# Shaping a minibinder against a ferredoxin-type protein

The target is a 4Fe-4S ferredoxin-type domain-containing protein from Eubacteriales: MKNDFRGNCVYCGHCQPCPSEIDIATVNKYMDIARLTPEHVPPSIKSHYQNLLHRGDECIGCRSCEKRCPFGVPVIENMAEASRVFGMGGNKASAE

The starting design is a minibinder of 82 residues: NPPPINLSGGMRIISYDVDRDYDDGAIVVILFLEISDGIVVKVMAKLYDGKLVIDTRSKNKRAKRMIKSKEFRRAVEDIINQ

The predicted pose of the binder on its target:
Amino acid sequence: MKNDFRGNCVYCGHCQPCPSEIDIATVNKYMDIARLTPEHVPPSIKSHYQNLLHRGDECIGCRSCEKRCPFGVPVIENMAEASRVFGMGGNKASAE
Amino acid sequence: NPPPINLSGGMRIISYDVDRDYDDGAIVVILFLEISDGIVVKVMAKLYDGKLVIDTRSKNKRAKRMIKSKEFRRAVEDIINQ
């Protein structure tokens, strides 16, 4: 089932493993939700992103995920955009 | 897994997932719509503050017509109200 998924994550997990252990499918899902109605991103999605063990700013740009993805999802770009939309991990900005 | 939901024109929703924000009440549906023989598109819907937005990043014209239809809106509403 793949004929019209070019560039779109279908949350299949074939991109794993990630050396930074980022849950790529979950970050992609949160980005898809944010893009759907950018004027209102549900607060729970922002909170869920911040509670991830490994967030998009931990991407090292290795491209292993993009090589595995059968649909050409721009994963590295999505990780960077997630950092802009949802913020850098709180650990880097504050030790609160 | 819920069973497929049959639509007109031989289309069907073959799977869906519902994400509910219990704090602000937003409901997001991510679904996969089969247009014909193995052609599947991803469709996303969000219900918030009484407004239901349905969209796809697919360029498939049949998919774009289906997601704007009253039939499809009702199917999404039925998913949300399960």

The site combines loops and helices of the target. One part is a loop near its N terminus, including Asp4, Phe5 and Asn8 to Tyr11. Another is a helical face bearing Lys29, Asp32, Ile33 and Leu36, which leads on through Thr37, His40 and Pro42 to Ser44. The starting binder meets this surface with several β-strands and their connecting loops.

All structures here are computed, and every statement about binding comes from a prediction of the interface, with nothing measured. Each trial makes one mutation in the best design so far and is compared with that design.

## The binder's fourth strand and first helix

The first trial is p.Ile39Val, in the binder's fourth strand, where Ile39 only grazes target Asn3. Predicted affinity is essentially unchanged, and the mutation is not kept. Valine grazes Asn3 in the same way. Both side chains are nonpolar and β-branched, and the extra carbon of isoleucine seems to add little at such a marginal contact.

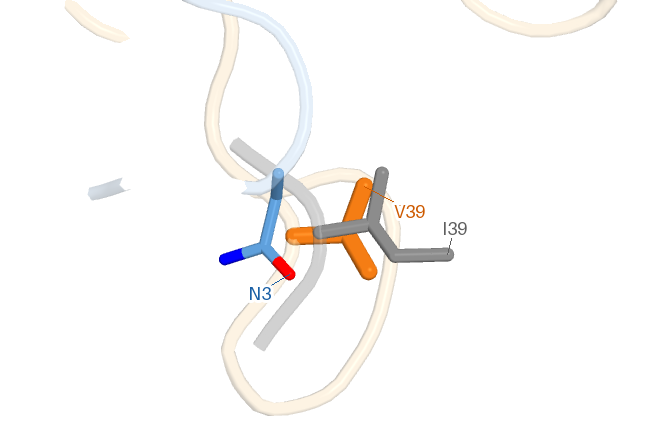
The p.Ile39Val mutation beside target Asn3, with the old side chain in gray, the new one in orange and target residues in blue. The close-ups each come from a single predicted structure, whose polar contacts are dashed; some don't hold up in repeat predictions, and the text doesn't count them.

Farther along the strand, p.Val41Tyr replaces a small side chain that rests against target Asp4 with a large aromatic one. The modelled interaction gets weaker, so valine stays. Tyrosine still lies against Asp4 but finds no new partner, while binder Val53 loses its packing against target Thr37. The ring may shift the binder slightly without offering anything in return.

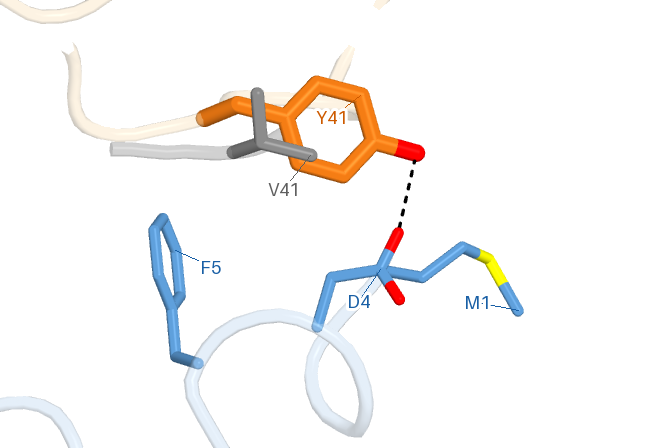
The p.Val41Tyr mutation, shown with target Met1, Asp4 and Phe5.

The mutation p.Arg62Glu reverses a charge in the binder's first helix, at a residue that makes no lasting contact with the target. This variant is predicted to bind more tightly and becomes the best design so far.

Glu62 does not reach the target either, and the differences appear elsewhere. Binder Asp19 takes over from Asp17 as the salt-bridge partner of target Lys29. Binder Asp21 leaves target Ser44 and forms a hydrogen bond from its backbone to target His48, and binder Tyr22 settles against target Ile45. An indirect effect on the binder's charge balance or position is plausible, but the contacts do not reveal how it arises.

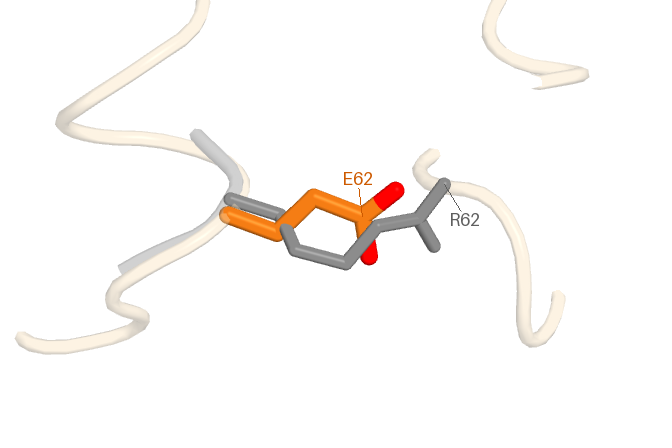
The p.Arg62Glu mutation, with no target residue near enough to be drawn.

## Facing the target from Asp32 to Thr37

With Glu62 in place, p.Lys42Gln removes a positive charge from the fourth strand. Binder Lys42 forms hydrogen bonds to target Tyr11 and the backbone of Cys9, and a salt bridge to target Asp32. Predicted affinity decreases sharply, and lysine is retained.

Glutamine preserves the hydrogen bonds but, being neutral, cannot form the salt bridge. Binder Arg57 now pairs with Asp32, while binder Asp21 and Tyr22 lose their contacts with target His48, and Tyr22 also leaves Ile45. The likely lesson is that hydrogen bonding alone is not enough here, and that a charge supplied from another position does not make up the loss.

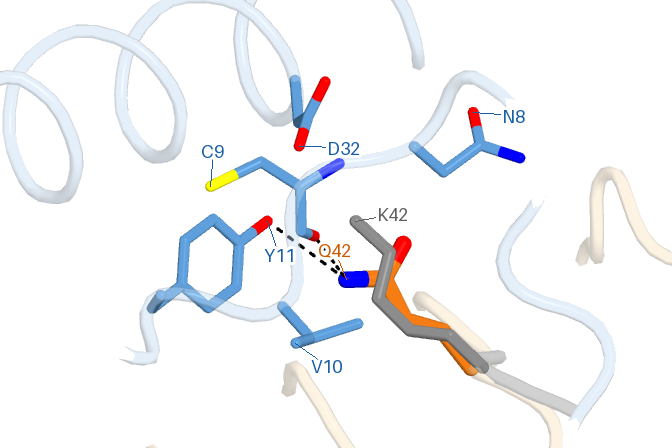
The p.Lys42Gln mutation among target Asn8, Cys9, Val10, Tyr11 and Asp32.

The next side chain on the same face of the strand is binder Met44, which lies across target Asp32, Ile33 and Leu36. Replacing it through p.Met44Lys is predicted to be very harmful, and the change is dropped. Lysine stays against Asp32, without a salt bridge, and loses Ile33 and Leu36. Although it resembles methionine in length and flexibility, its charged tip favors water and probably suits this hydrophobic patch poorly.

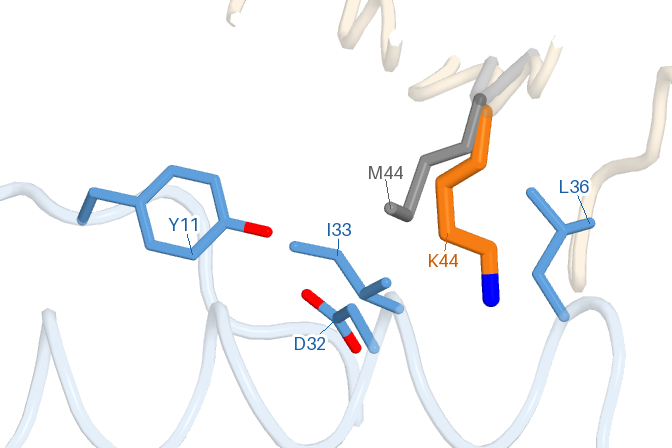
The p.Met44Lys mutation, with target Tyr11, Asp32, Ile33 and Leu36.

In the fifth strand, p.Asp55Leu puts a hydrophobic side chain in place of an aspartate that just brushes target Leu36. The variant is predicted to bind more weakly and is set aside. Leu55 does pack against Leu36, so the contacts do not explain the result. Adding a nonpolar contact need not improve the interface as a whole.

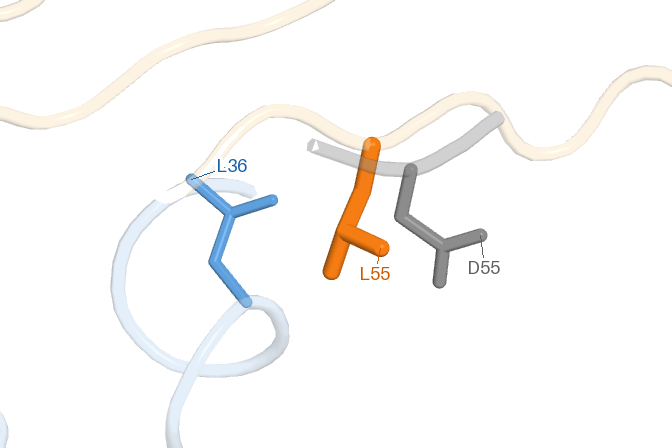
The p.Asp55Leu mutation next to target Leu36.

Back in the fourth strand, p.Lys46Arg exchanges one basic residue for another. Binder Lys46 lies against target Thr37 and forms hydrogen bonds to it and to the backbone of target His40. The modelled interaction gets stronger, and Arg46 is carried forward along with Glu62.

Arginine keeps the packing and hydrogen bond at Thr37, gives up the bond to His40 and adds packing against target Pro42. Its broad, flat guanidinium group may sit more comfortably here than the tip of lysine, although this comparison does not show that any particular contact is responsible.

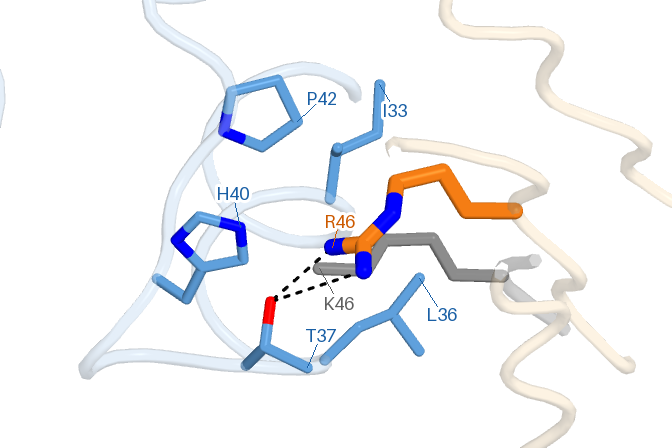
The p.Lys46Arg mutation, with target Ile33, Leu36, Thr37, His40 and Pro42.

## The binder's loops

The mutation p.Asn60His alters a loop residue that lightly touches target Asp4. It is predicted to be harmless but brings no advantage, so Asn60 remains. Histidine makes fuller contact with Asp4, while binder Arg46 loses its packing against target Thr37. These small changes may offset each other, or neither may matter much.

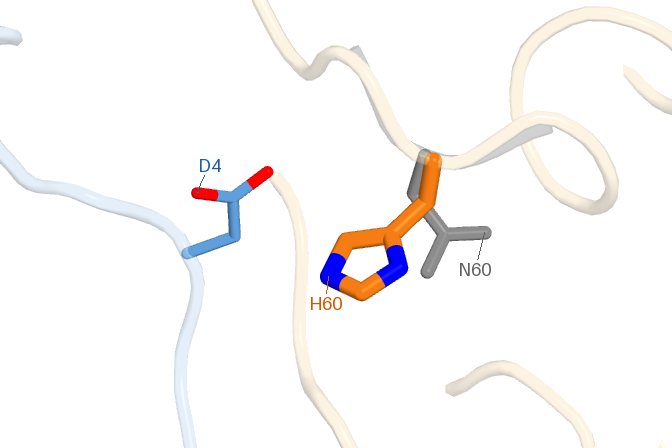
The p.Asn60His mutation beside target Asp4.

In another loop, p.Asp23Asn removes a negative charge with almost no change in shape. Binder Asp23 has only a glancing contact with target Ser44. Predicted affinity decreases, and the aspartate is kept. Asn23 has no persistent contact with the target. So slight a loss hardly accounts for the outcome, and the charge may instead influence the conformation of the loop or its electrostatic surroundings.

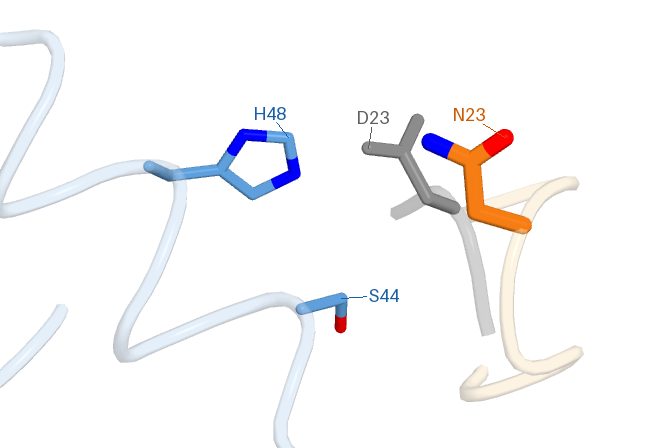
The p.Asp23Asn mutation near target Ser44 and His48.

Binder Asp37, in the loop before the fourth strand, forms a hydrogen bond from its backbone to target Lys2. With the charge reversal p.Asp37Lys, the modelled interaction becomes much weaker, and the mutation is discarded.

Lys37 makes no stable contact, and its neighbors are disturbed too. Binder Ile39 comes away from target Lys2 and Asn3, and binder Val40 loses its backbone pairing with Lys2, although binder Val41 gains packing against target Asp4. A positive charge near Lys2 probably repels the target's N-terminal segment and loosens it from the strand.

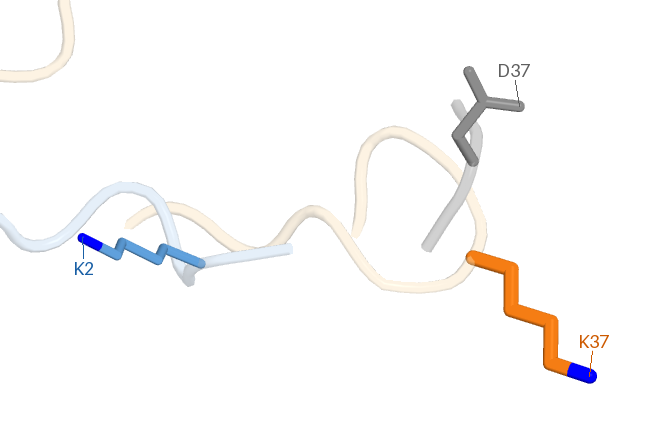
The p.Asp37Lys mutation and target Lys2.

The next trial is p.Asp24Tyr. In the best design so far, binder Asp24 sits against target Ser44 and forms hydrogen bonds to both its side chain and its backbone. The tyrosine variant is predicted to bind far more weakly and is not adopted.

Tyr24 has no sustained contact with the target, and the loop rearranges. Binder Asp23 takes up contact with Ser44, and binder Tyr22 moves from Ser44 to target Ile33. Binder Ala26 and Tyr48 lose their packing against target Pro42 and His40, respectively. Ser44 lies near the start of a helix, where a small carboxylate is well suited to accept hydrogen bonds from exposed backbone amides. A bulky ring probably cannot fill that role.

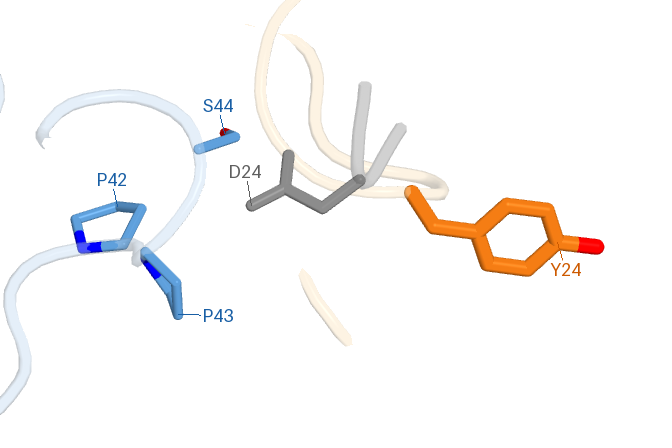
The p.Asp24Tyr mutation, with target Pro42, Pro43 and Ser44.

At the same position, p.Asp24Asn keeps the size of the residue that holds target Ser44 but removes its charge. This is predicted to be harmful, though less so than tyrosine, and Asp24 stays. Asparagine retains the hydrogen bond to the serine side chain but loses the backbone bond and the packing. Binder Tyr22 also leaves Ser44, and binder Val53 leaves target Thr37. Together, the two substitutions suggest that both compact shape and the carboxylate matter.

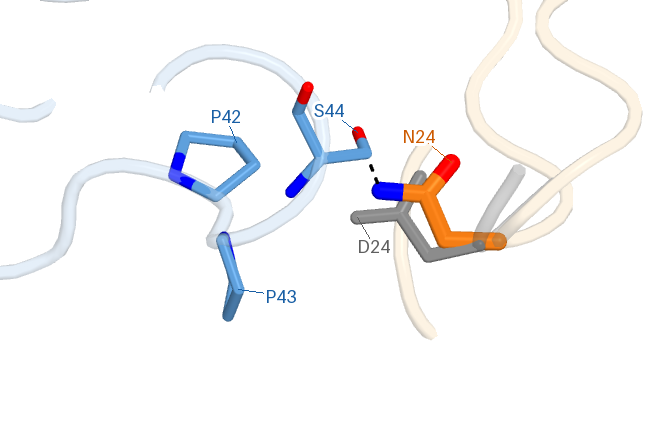
The p.Asp24Asn mutation, with target Pro42, Pro43 and Ser44.

## The fourth strand and its preceding loop

The mutation p.Arg46Asn shortens and neutralizes the binder residue that forms a hydrogen bond to target Thr37 and lies against Thr37 and Pro42. Predicted affinity stays about level, so Arg46 remains in the best design so far.

Asparagine only skims target Ile33, Leu36, Thr37 and Pro42. Binder Asp49 gains a hydrogen bond to target His40, while binder Lys42 and Met44 lose packing against target Tyr11 and Leu36, respectively. The new bond may compensate in part. In any case, the contacts of arginine appear dispensable, and they do not fully explain its earlier advantage over lysine.

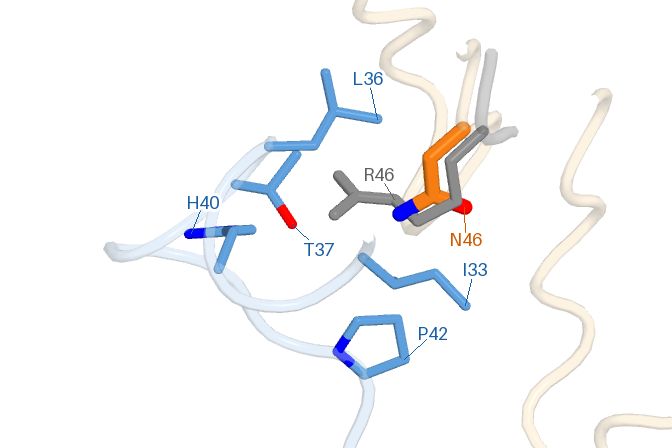
The p.Arg46Asn mutation, with target Ile33, Leu36, Thr37, His40 and Pro42.

With p.Met44Leu, a branched hydrophobic side chain replaces the binder methionine that covers target Asp32, Ile33 and Leu36. The modelled interaction is about as strong as before, and methionine is left in place. Leucine packs against the same residues, which suggests that the patch needs a nonpolar partner of about this size, with no special requirement for sulfur.

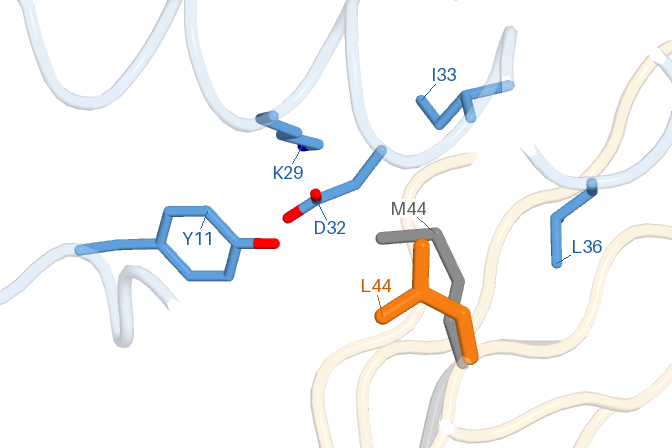
The p.Met44Leu mutation among target Tyr11, Lys29, Asp32, Ile33 and Leu36.

The mutation p.Met44His presents a polar ring to the same surface, again in place of the methionine on target Asp32, Ile33 and Leu36. Predicted affinity decreases steeply, and the variant is dropped.

Histidine touches Asp32 and Leu36 but misses Ile33. Binder Ala26 separates from target Pro42, and binder Arg57 from target Asn8, although binder Val41 and Asp55 gain packing against target Asp4 and Leu36, respectively. Methionine and leucine both cover Ile33, whereas lysine and histidine do not, so nonpolar contact there is probably an important part of this position's role.

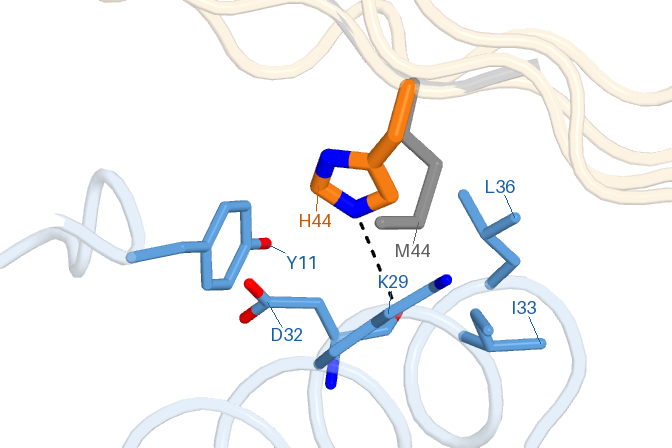
The p.Met44His mutation among target Tyr11, Lys29, Asp32, Ile33 and Leu36.

In the preceding loop, p.Asp37Ser substitutes a small neutral residue for the aspartate whose backbone bonds to target Lys2. The change is predicted to be harmless, and with nothing gained it is not carried forward. Ser37 has no lasting target contact, and binder Arg46 loses packing against target Thr37, but binder Ile39 and Val40 keep their contacts. Since serine and lysine both lose the bond from position 37, the penalty for lysine more likely reflects its positive charge or length.

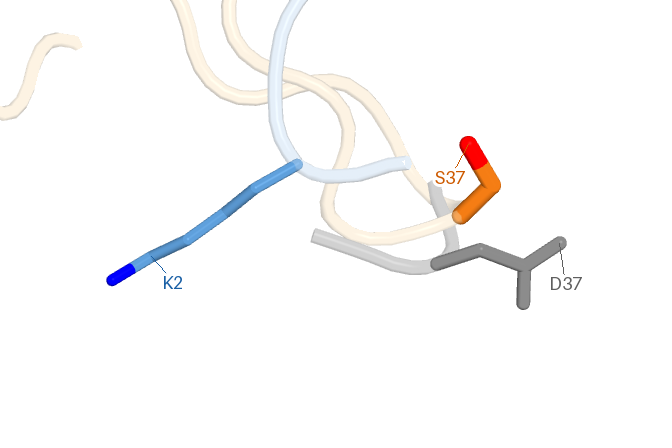
The p.Asp37Ser mutation and target Lys2.

The mutation p.Lys42Arg enlarges a side chain while preserving its charge. Binder Lys42 packs against target Tyr11, forms hydrogen bonds to Tyr11 and the Cys9 backbone, and pairs with target Asp32. The arginine variant is predicted to bind more weakly, so lysine stays.

Arginine keeps all these interactions and adds packing against target Phe5, so the contacts alone do not explain the decline. Its larger head may fit the space less well. The penalty is smaller than for glutamine, consistent with a position where charge matters greatly and shape matters too.

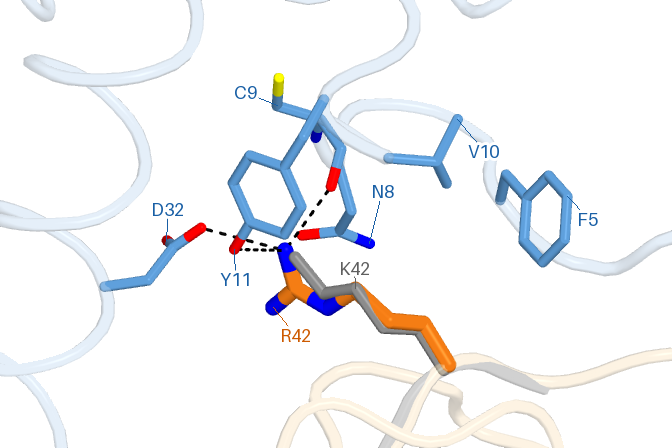
The p.Lys42Arg mutation, with target Phe5, Asn8, Cys9, Val10, Tyr11 and Asp32.

## The assembled interface

The best design overall carries p.Arg62Glu and p.Lys46Arg. It is predicted to bind far more tightly than the starting design, and its interface is modelled with confidence.

Its sequence is: NPPPINLSGGMRIISYDVDRDYDDGAIVVILFLEISDGIVVKVMARLYDGKLVIDTRSKNKEAKRMIKSKEFRRAVEDIINQ

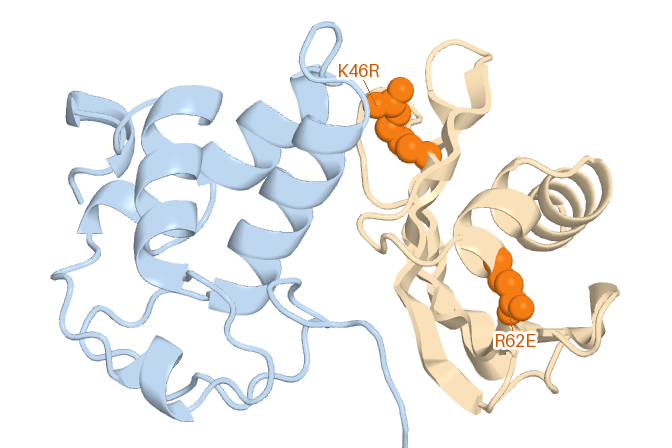
The final complex, with the target in pale blue, the binder in pale orange and the side chains that differ from the start as orange spheres.

## What the target asks of a binder

The predictions favor a strand that combines a well-placed charge with a hydrophobic neighbor. Binder position 42 does best with lysine, linking target Cys9, Tyr11 and Asp32, and fares worse with either glutamine or arginine. Position 44 needs a nonpolar side chain such as methionine or leucine over target Ile33 and Leu36, and lysine and histidine should be avoided there. In the loop facing target Ser44, the predictions favor aspartate at position 24, and also at position 23 despite its slight contact.

Around these positions, binder Val28, Ile30 and Phe32 provide nonpolar packing against target Ile33, Tyr11, Phe5 and Val10. Binder Val40 pairs its backbone with the target's N-terminal segment, Asp19 pairs with target Lys29, and Tyr22 lies against target Ser44, Ile45 and His48. These binder residues were not varied, so their importance is inferred from the model alone.

Other positions allow more choice. The predictions accept arginine or asparagine at 46, isoleucine or valine at 39, and asparagine or histidine at 60. Position 37 accepts aspartate or serine, but lysine near target Lys2 is strongly disfavored. Tyrosine at 41 and leucine at 55 are also disfavored, even though both touch the target. Glutamate is preferred to arginine at 62 without touching the target at all, so a mutation is best judged by its predicted effect on the whole interface.